Side-chain replacements in a nanobody designed against a RelE/ParE family toxin

A methionine projecting from a helix was the most distinctive residue of the site, surrounded in the starting model by both loop and framework side chains of a nanobody (VHH). It belonged to the target, a type II toxin-antitoxin system RelE/ParE family toxin from Rhizobiaceae. All structures and binding effects described here were computed, and experiments might show something different.

Target sequence: MTVRLTVEAGRDLAEIARYTVTAFGVAQAMHYAALIEHAMGLLAENPLRPASRARDELRPGVRSMHLSRAAARRHAAAHVLYYHLVAGPDEAQDIVILRVLHERMEPLKRLVDANSPEKDSPP

Starting nanobody: ELQLVESGGGLVQAGGSLTVSCAASGFTISTYAVHWSRQAPGKERELVATIYRTGVTYYADTVKGRFTISRDNAKNTLYLQMNSLKPEDTAMYYCARFSIEGGATIYWGQGTQVTVSG

Predicted starting complex, target first:
């Protein structure tokens, strides 16, 4: 199972890295990058895992997982992965990370921009 | 067992180019976020670039547009291509990986010196 990011999710990661370095320094930025990678690895093992939630109210098939569910410490993370599953070319399912948003951000409007072209148009 | 070994540093004239490499062993480089950082004498370590498992990249504002992070998965090696080098790029360059398992630990290489003169 492959994990891919939309262009918008890639921008989200870059902005998180810039903010984290500026606010907390290099060690914490590297820690947060590793946490994001760990969370994506957990989804690759089981994209329907109990730590994730169905978010069909945002868009049918969308799920979310809060990064704190991948952290060793509570409150170590403030971002949410929003993703869906798509059929891969070899009948394997792929995970597409749609956005990585701060927990205080409203996801509905931000997912509209990420959803429209990528759902039906694989690269 | 986990090791990161940088190489390719050296002396280069301002405006020149240089590529540094980091050979990884004990883990598969394409399955983790890996980083280049640098430290100039008397200064704090600076995060220069990151490449995520997915290939998404981050660059510090001080190097964006001049430096390119990449990897060769077949050689298990991380690269930093540095163009339009400036004297302020002079530093020891380290590759790094963060490990969450068992505690917050950063694995650093020994570093490779880049010196930009002129």
């Amino acid at each position: 199972m492959t994990v891919r990011l939309t262009v918008e999710a890639g921008r989200d990661l870059a902005e998180i890295a810039r903010y984290t370095v500026t606010a907390f320094g290099v060690a914490q930025a590297m820690h947060y990058a590793a946490l994001i990678e760990h969370a994506m690895g957990l989804l690759a093992e089981n994209p329907l895992r109990p730590a994730s939630r169905a978010r069909d109210e945002l868009r049918p098939g969308v799920r979310s997982m809060h990064l704190s569910r991948a952290a060793a410490r509570r409150h170590a993370a403030a971002h949410v992965l929003y993703y869906h599953l798509v059929a891969g070319p070899d009948e394997a399912q792929d995970i597409v990370i749609l956005r990585v948003l701060h927990e205080r951000m409203e996801p509905l409007k931000r997912l509209v921009d990420a959803n429209s072209p990528e759902k039906d148009s694989p690269p | 067992e986990l090791q990161l070994v940088e190489s390719g540093g050296g002396l280069v004239q301002a405006g020149g180019s240089l590529t540094v490499s980091c050979a990884a062993s004990g883990f598969t480089i394409s399955t983790y976020a890996v980083h280049w950082s640098r430290q100039a004498p008397g200064k704090e370590r600076e995060l220069v670039a990151t490449i995520y498992r997915t290939g998404v990249t981050y660059y510090a504002d001080t190097v964006k547009g001049r430096f390119t992070i990449s990897r060769d998965n077949a050689k298990n090696t991380l690269y930093l291509q540095m163009n339009s080098l400036k004297p302020e790029d002079t530093a020891m360059y380290y590759c790094a990986r963060f490990s969450i398992e068992g505690g917050a630990t950063i694995y650093w290489g020994q570093g490779t010196q880049v010196t930009v003169s002129g």

Residues were numbered sequentially along each chain, without an antibody numbering scheme. The methionine, target Met30, lay against binder His35, Ala96, Phe98, Ile106 and Trp108. The binder's CDR2 loop covered a largely nonpolar surface around target Leu5 and Leu13 and also reached target Glu37. Each trial made one or more replacements in the best design so far, called the parent, and was compared with it.

Trial 1 changed binder Ala33 to Gly, Val56 to Ile and Ile100 to His, and predicted affinity decreased sharply. In the parent, Ala33 had touched target Glu37, Val56 had covered target Leu5, Gly10 and Leu13, and Ile100 had rested against target Ala34 and His38. The variant could not be placed reliably on the target. Lost nonpolar contact at positions 33 and 100 was a plausible cause, but the replacements could not be judged separately.

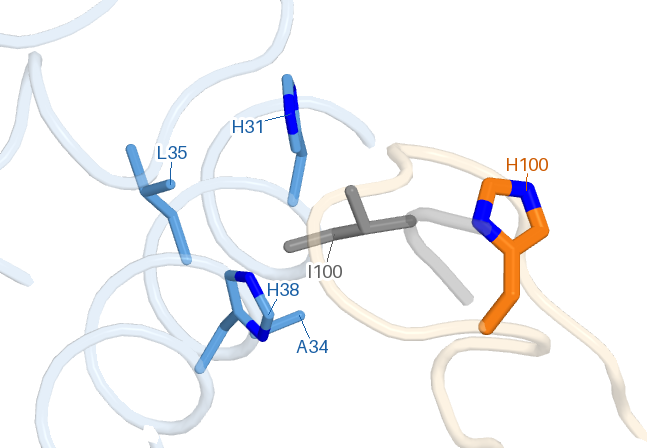
Ile100 to His, laid onto the parent's pose, with the old side chain in gray, the new one in orange and target His31, Ala34, Leu35 and His38 in blue. Dashes in these pictures mark polar contacts in a single prediction; the text counts only contacts that most of the models share.

Trial 2 combined Ala33 to Leu in CDR1 with Phe98 to Tyr in CDR3, and the modelled interaction became much weaker. The small alanine had sat against target Glu37, and the phenylalanine against target Met30, His31 and Ala34. No dependable arrangement of the new complex emerged. Leucine may have been too large for the space, although a cost from the added hydroxyl could not be excluded.

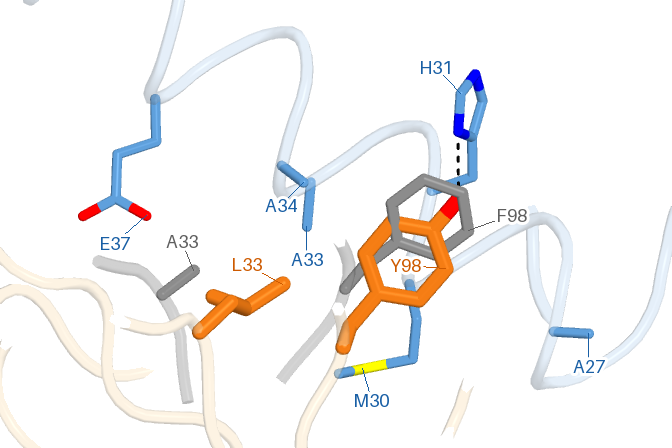
Phe98 to Tyr and Ala33 to Leu, with target Met30, His31, Ala33, Ala34 and Glu37.

In trial 3, Ile100 to Leu in CDR3 produced a large increase in predicted affinity. Leucine met the same target residues as isoleucine, Ala34 and His38, so the contacts alone did not explain the gain. Moving the branch one carbon farther from the backbone may have let an equally hydrophobic side chain settle better against the helix. This variant became the parent.

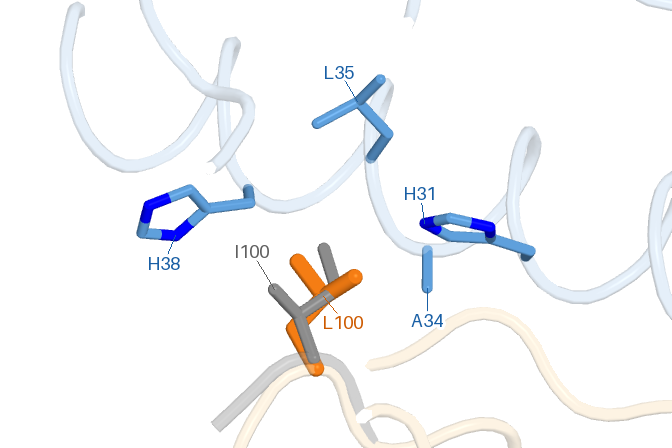
Ile100 to Leu beside target His31, Ala34, Leu35 and His38.

The variant in trial 4, Tyr52 to Leu, was expected to be a much weaker binder. The CDR2 tyrosine had spanned target Leu13, Ala33 and Glu37, and without it the binding position became uncertain. Leucine retained hydrophobicity but probably lacked the reach and broad face needed to bridge these two helical stretches.

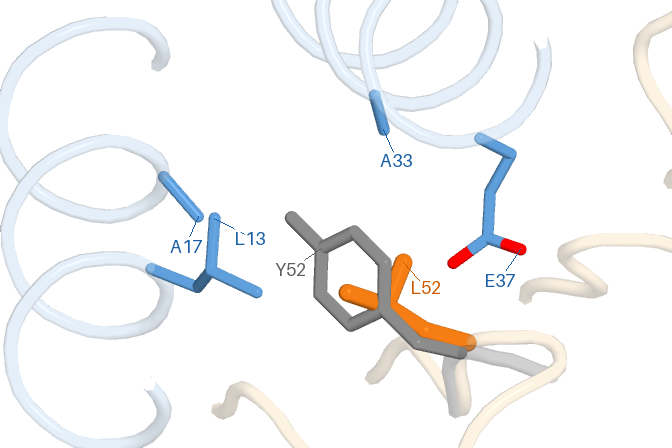
Tyr52 to Leu among target Leu13, Ala17, Ala33 and Glu37.

Trial 5 changed Tyr52 to Arg, Tyr58 to Trp and Leu100 to Met, which greatly weakened the modelled interaction. The parent's Tyr58 had lain along target Ala17 and Arg18, and its Leu100 against target Ala34 and His38, but the variant's model was too uncertain to give new contacts. A charge in place of the ring beside target Leu13 and Ala33 was one likely liability, though it was not tested alone.

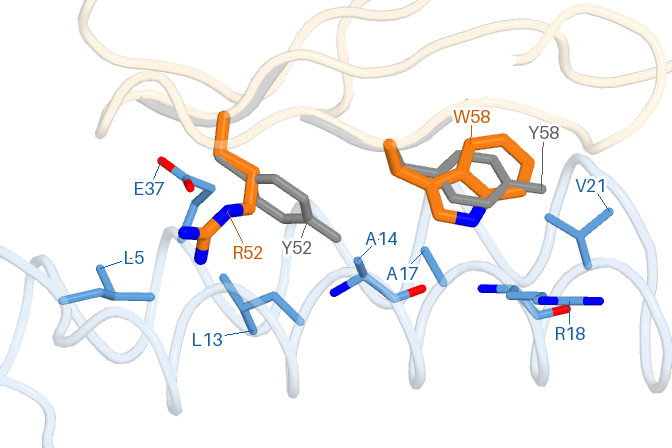
Tyr52 to Arg and Tyr58 to Trp, laid onto the parent's pose, with target Leu13, Ala17, Arg18 and Glu37.

Trial 6 paired Ala33 to Val with Phe98 to Tyr, and predicted affinity increased. Binder Val33 kept the contact with target Glu37 and added target Ala33 and Ala34, while Tyr98 retained the phenylalanine's partners. Binder Tyr52 exchanged target Glu37 for Ile36. Comparison with trial 2 suggested that valine filled a shallow space where leucine did not fit, although the parents also differed at position 100. Both replacements were carried forward.

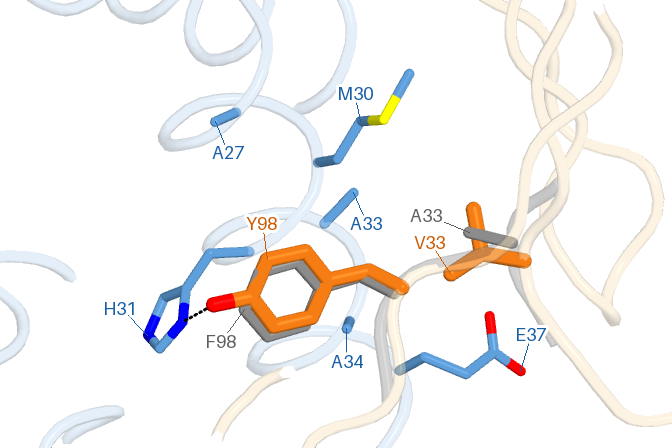
Phe98 to Tyr and Ala33 to Val, with target Met30, His31, Ala33, Ala34 and Glu37.

Tyr52 to Trp, in trial 7, left predicted affinity essentially unchanged. The indole still covered target Leu13 and Ala33, and it touched Glu37 in place of Ile36. Either large aromatic side chain appeared able to span this surface, and the parent was retained.

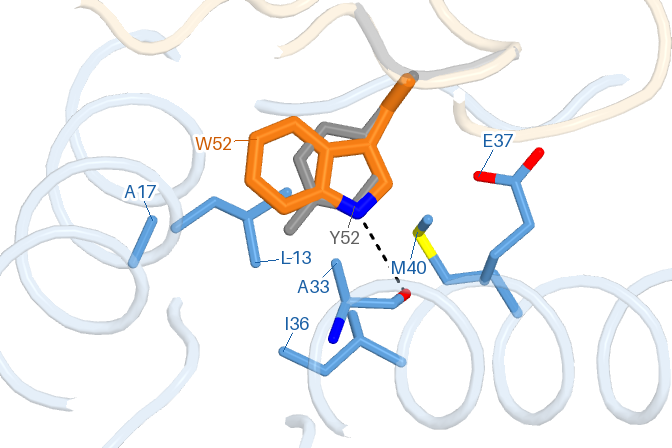
Tyr52 to Trp near target Leu13, Ala33, Ile36 and Glu37.

Trial 8 introduced Arg53 to Lys, Thr54 to Ile and Gly102 to Glu, and the modelled interaction got weaker. Lys53 preserved the hydrogen bond to target Glu37, as was reasonable for a bond made through the backbone. Ile54 touched target Leu5 but lost the threonine's contact with Val3, and binder Val33 lost target Ala34. Position 102 made no lasting contact in either form, so any effect there may have come through charge or loop flexibility.

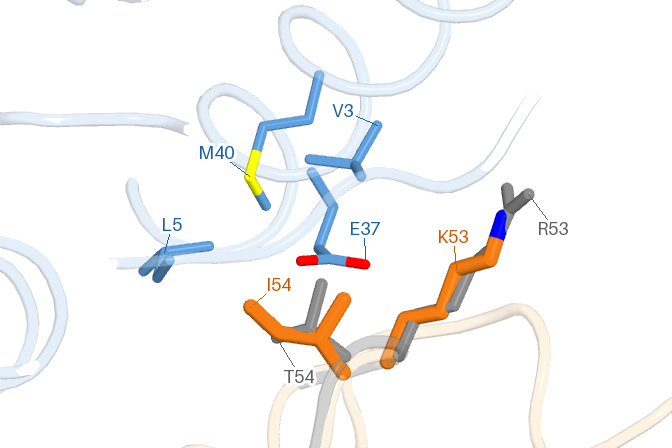
Thr54 to Ile and Arg53 to Lys, with target Val3, Leu5, Glu37 and Met40.

With Thr54 to Asp in trial 9, predicted affinity fell steeply. Threonine had rested on Val3 and Leu5 of a target strand, and the variant had no well-defined binding position. A carboxylate against these hydrocarbon side chains would probably have shed water without gaining a compensating partner.

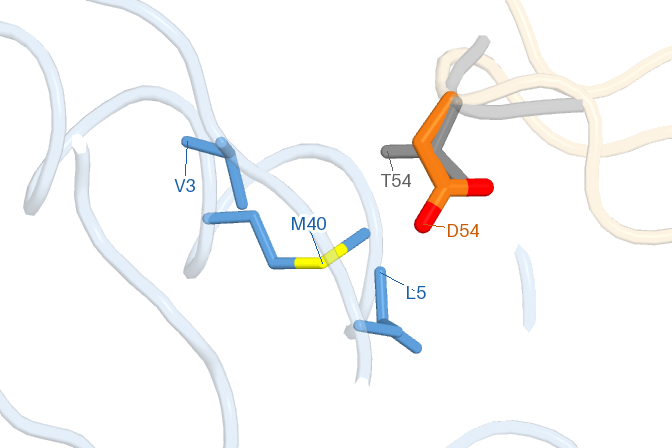
Thr54 to Asp, laid onto the parent's pose, beside target Val3, Leu5 and Met40.

Trial 10 changed Tyr52 to Met, Arg53 to Asn and Tyr58 to Ile, giving what was expected to be a far weaker binder. Met52 reached target Met40 but left Leu13, while Ile58 touched target Leu13 and Ala14 and gave up Ala17 and Arg18. Asn53 formed a hydrogen bond to target Glu37, and binder Thr54 lost target Leu5. Loss of the ring at position 52 was a plausible contributor, given trial 4.

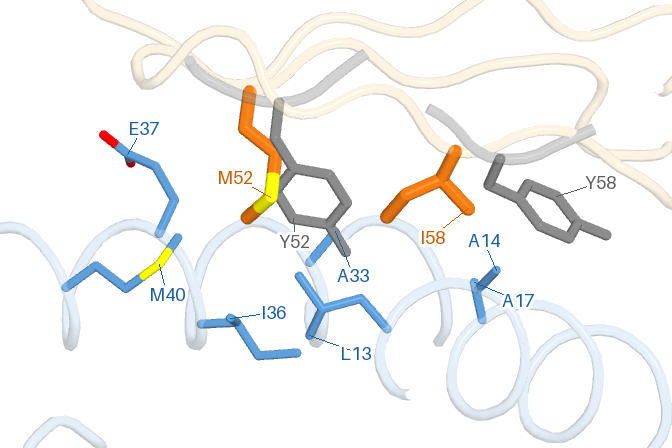
Tyr52 to Met and Tyr58 to Ile, with target Leu13, Ala14, Ala17, Ile36 and Met40.

In trial 11, Tyr52 to Trp, Thr54 to Val and Ala104 to Asp together strengthened the modelled interaction. Trp52 made the same contacts as in trial 7, where it had brought no gain alone. Val54 remained on target Val3 and Leu5, with a methyl in place of the threonine hydroxyl, which may have suited that nonpolar strand. Asp104 only grazed target His75, where alanine had made no steady contact. No single replacement could be credited, and all three passed into the new parent.

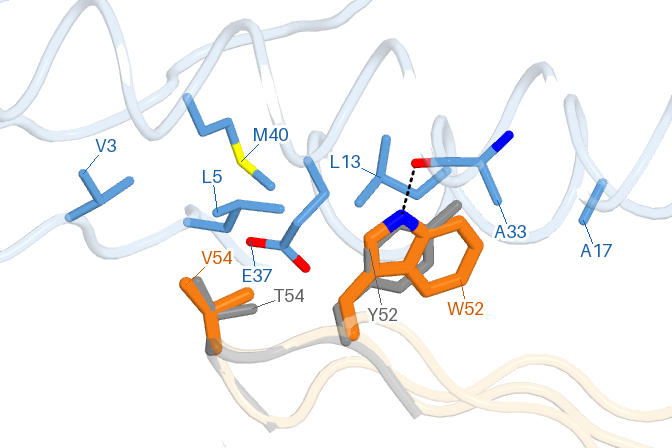
Tyr52 to Trp and Thr54 to Val, with target Val3, Leu5, Leu13, Ala33 and Glu37.

Trial 12 returned Trp52 to Tyr, and predicted affinity stayed about the same. Tyrosine kept target Leu13, Ala33 and Glu37 and added Ile36, and binder Asp61 formed a salt bridge with target Arg18. These additions brought no evident benefit. The rings again seemed interchangeable, and the parent kept tryptophan.

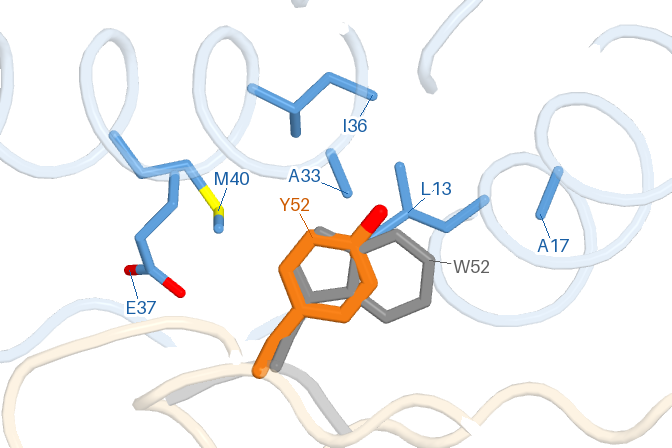
Trp52 to Tyr among target Leu13, Ala33, Ile36 and Glu37.

After Tyr58 to Asp in trial 13, the modelled interaction was about as strong as before. Aspartate retained target Ala14 but lost Ala17 and Arg18, forming no salt bridge with the arginine. Binder Trp52 gained target Ile36 and Met40, which may have offset this and the contacts lost at binder positions 33, 54 and 56. The ring at position 58 appeared dispensable, although the parent was retained.

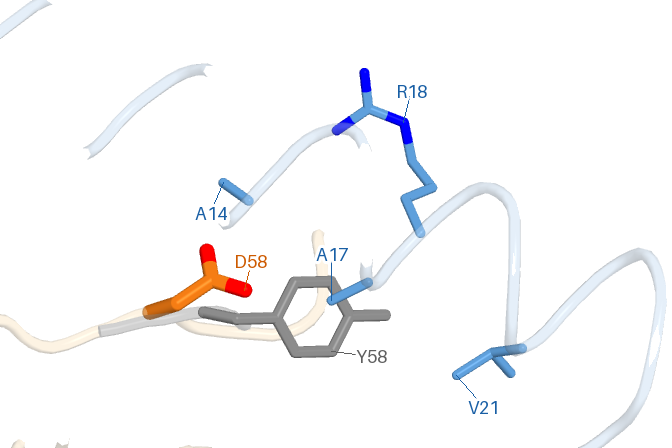
Tyr58 to Asp beside target Ala14, Ala17, Arg18 and Val21.

Trial 14 combined Val33 to Ile, Trp52 to Tyr and Asp104 to Ser, and predicted affinity decreased greatly. Ile33 lost target Ala34, Tyr52 kept the tryptophan's partners, and Ser104 merely brushed target His31. Binder Val54 and Val56 lost target Val3 and Leu13, respectively, while Tyr98 gained a hydrogen bond to target His31. Since the ring exchange alone had been neutral and position 104 was peripheral, extra bulk at position 33 was the likeliest cause.

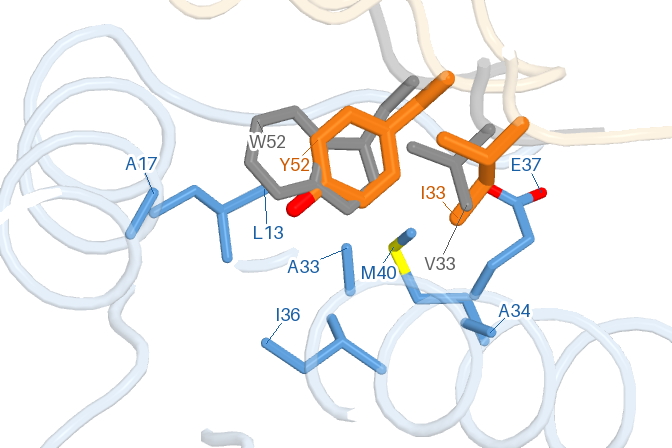
Trp52 to Tyr and Val33 to Ile, with target Leu13, Ala33, Ala34 and Glu37.

In trial 15, Val54 to Ser and Asp104 to Ser made no appreciable difference to predicted affinity. Ser54 made only glancing contact with target Leu5, Glu37 and Ser121, and Ser104 had no steady partner. Binder Arg53 added contact with target Glu37, while Val33 lost target Ala34. Neither Val54 nor Asp104 therefore seemed essential, which left the gain in trial 11 without a clear explanation. The parent was unchanged.

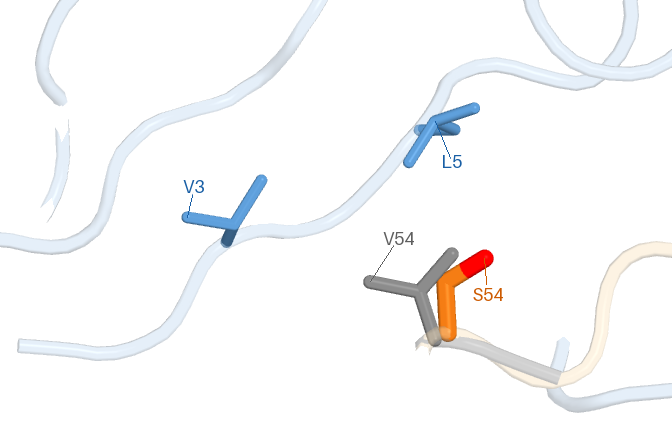
Val54 to Ser beside target Val3 and Leu5.

Trial 16 changed Trp52 to Tyr, Val56 to Ile and Asp104 to Tyr, and the result was expected to be a weaker binder. Ile56 stayed over target Gly10 but exchanged Leu13 for Leu5, and Tyr104 lightly touched target Arg73. Binder Tyr52 added target Ile36, and the Asp61 salt bridge to target Arg18 reappeared, both as in trial 12. The loss probably arose at position 56 or 104, perhaps because isoleucine fitted less well so close to the target helix.

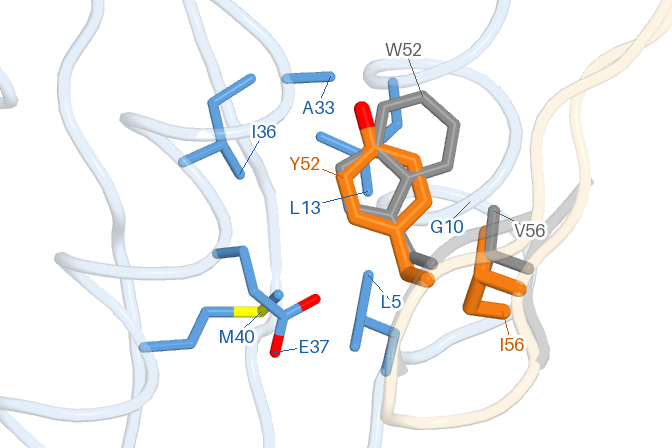
Trp52 to Tyr and Val56 to Ile, with target Leu5, Gly10, Leu13 and Ile36.

Val33 to Lys, Trp52 to Met and Leu100 to Phe, in trial 17, made the modelled interaction far weaker. The original side chains had together covered target Leu13, Ala33, Ala34, Glu37 and His38, and no trustworthy placement was found for the variant. Lysine might in principle have paired with target Glu37, but it was probably too long for this position. Removing the ring at position 52 or enlarging residue 100 could also have contributed.

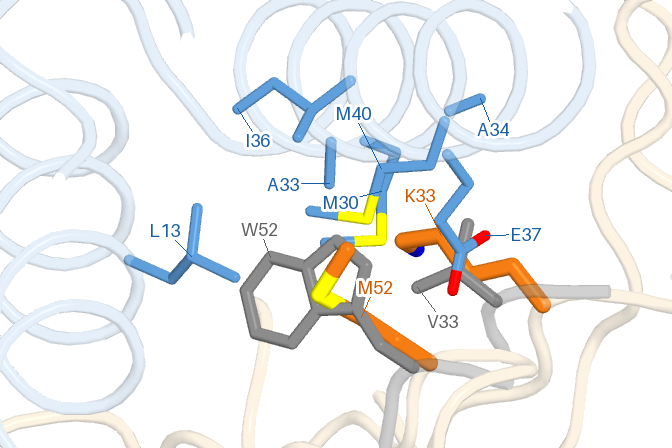
Trp52 to Met and Val33 to Lys, with target Leu13, Ala33, Ala34 and Glu37.

Trial 18 paired Tyr58 to His with Tyr98 to Val, and predicted affinity held roughly level. The smaller Val98 still reached target Met30, His31 and Ala34, while His58 kept target Ala14 and exchanged Ala17 and Arg18 for Leu13. Binder Leu47 gained target Met30, and Trp52 gained target Ile36 and Met40, possibly balancing contacts lost by binder Val33 and Val56. Neither replacement was carried forward.

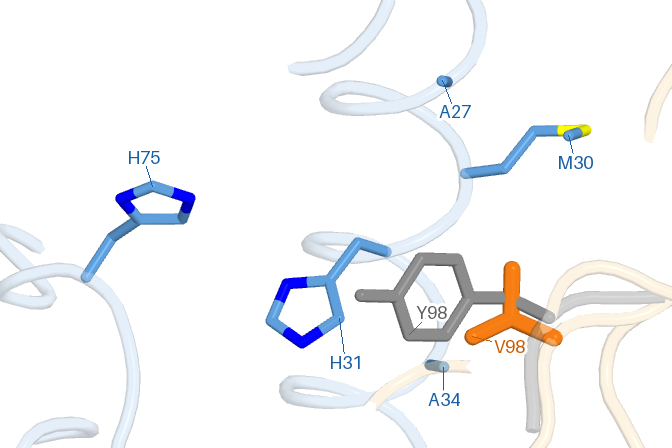
Tyr98 to Val near target Ala27, Met30, His31, Ala34 and His75.

The best design overall came from trial 11 and carried Ala33 to Val, Tyr52 to Trp, Thr54 to Val, Phe98 to Tyr, Ile100 to Leu and Ala104 to Asp. Its interface was modelled with confidence, and it was expected to be a much stronger binder than the starting nanobody.

Final nanobody: ELQLVESGGGLVQAGGSLTVSCAASGFTISTYVVHWSRQAPGKERELVATIWRVGVTYYADTVKGRFTISRDNAKNTLYLQMNSLKPEDTAMYYCARYSLEGGDTIYWGQGTQVTVSG

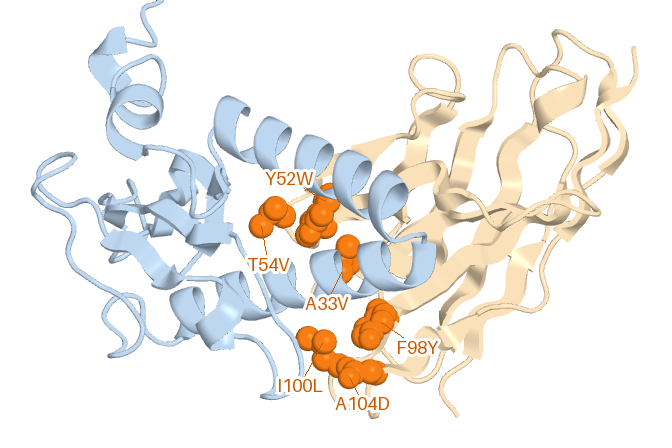
The whole final complex, with the target in pale blue, the binder in pale orange and the side chains that differ from the start as orange spheres.

Against this target, the predictions favored closely fitted, largely nonpolar side chains. The clearest preferences were for leucine at binder position 100, against target Ala34 and His38, and for tyrosine or tryptophan at position 52, across target Leu13 and Ala33. Valine appeared to suit position 33, although it was never tested alone, and was also retained at position 56 over target Gly10. Position 54 accepted threonine, valine or serine, all small and uncharged, while positions 58 and 98 tolerated smaller side chains. Binder His35, Ala96, Ile106 and Trp108 enclosed target Met30, and Leu47 covered target Val21 and Val26, but none of these was varied. The predictions disfavored a nonaromatic residue at position 52, a negative charge at position 54 and every combination with a side chain larger than valine at position 33. An added salt bridge or hydrogen bond was not in itself a sign of higher predicted affinity.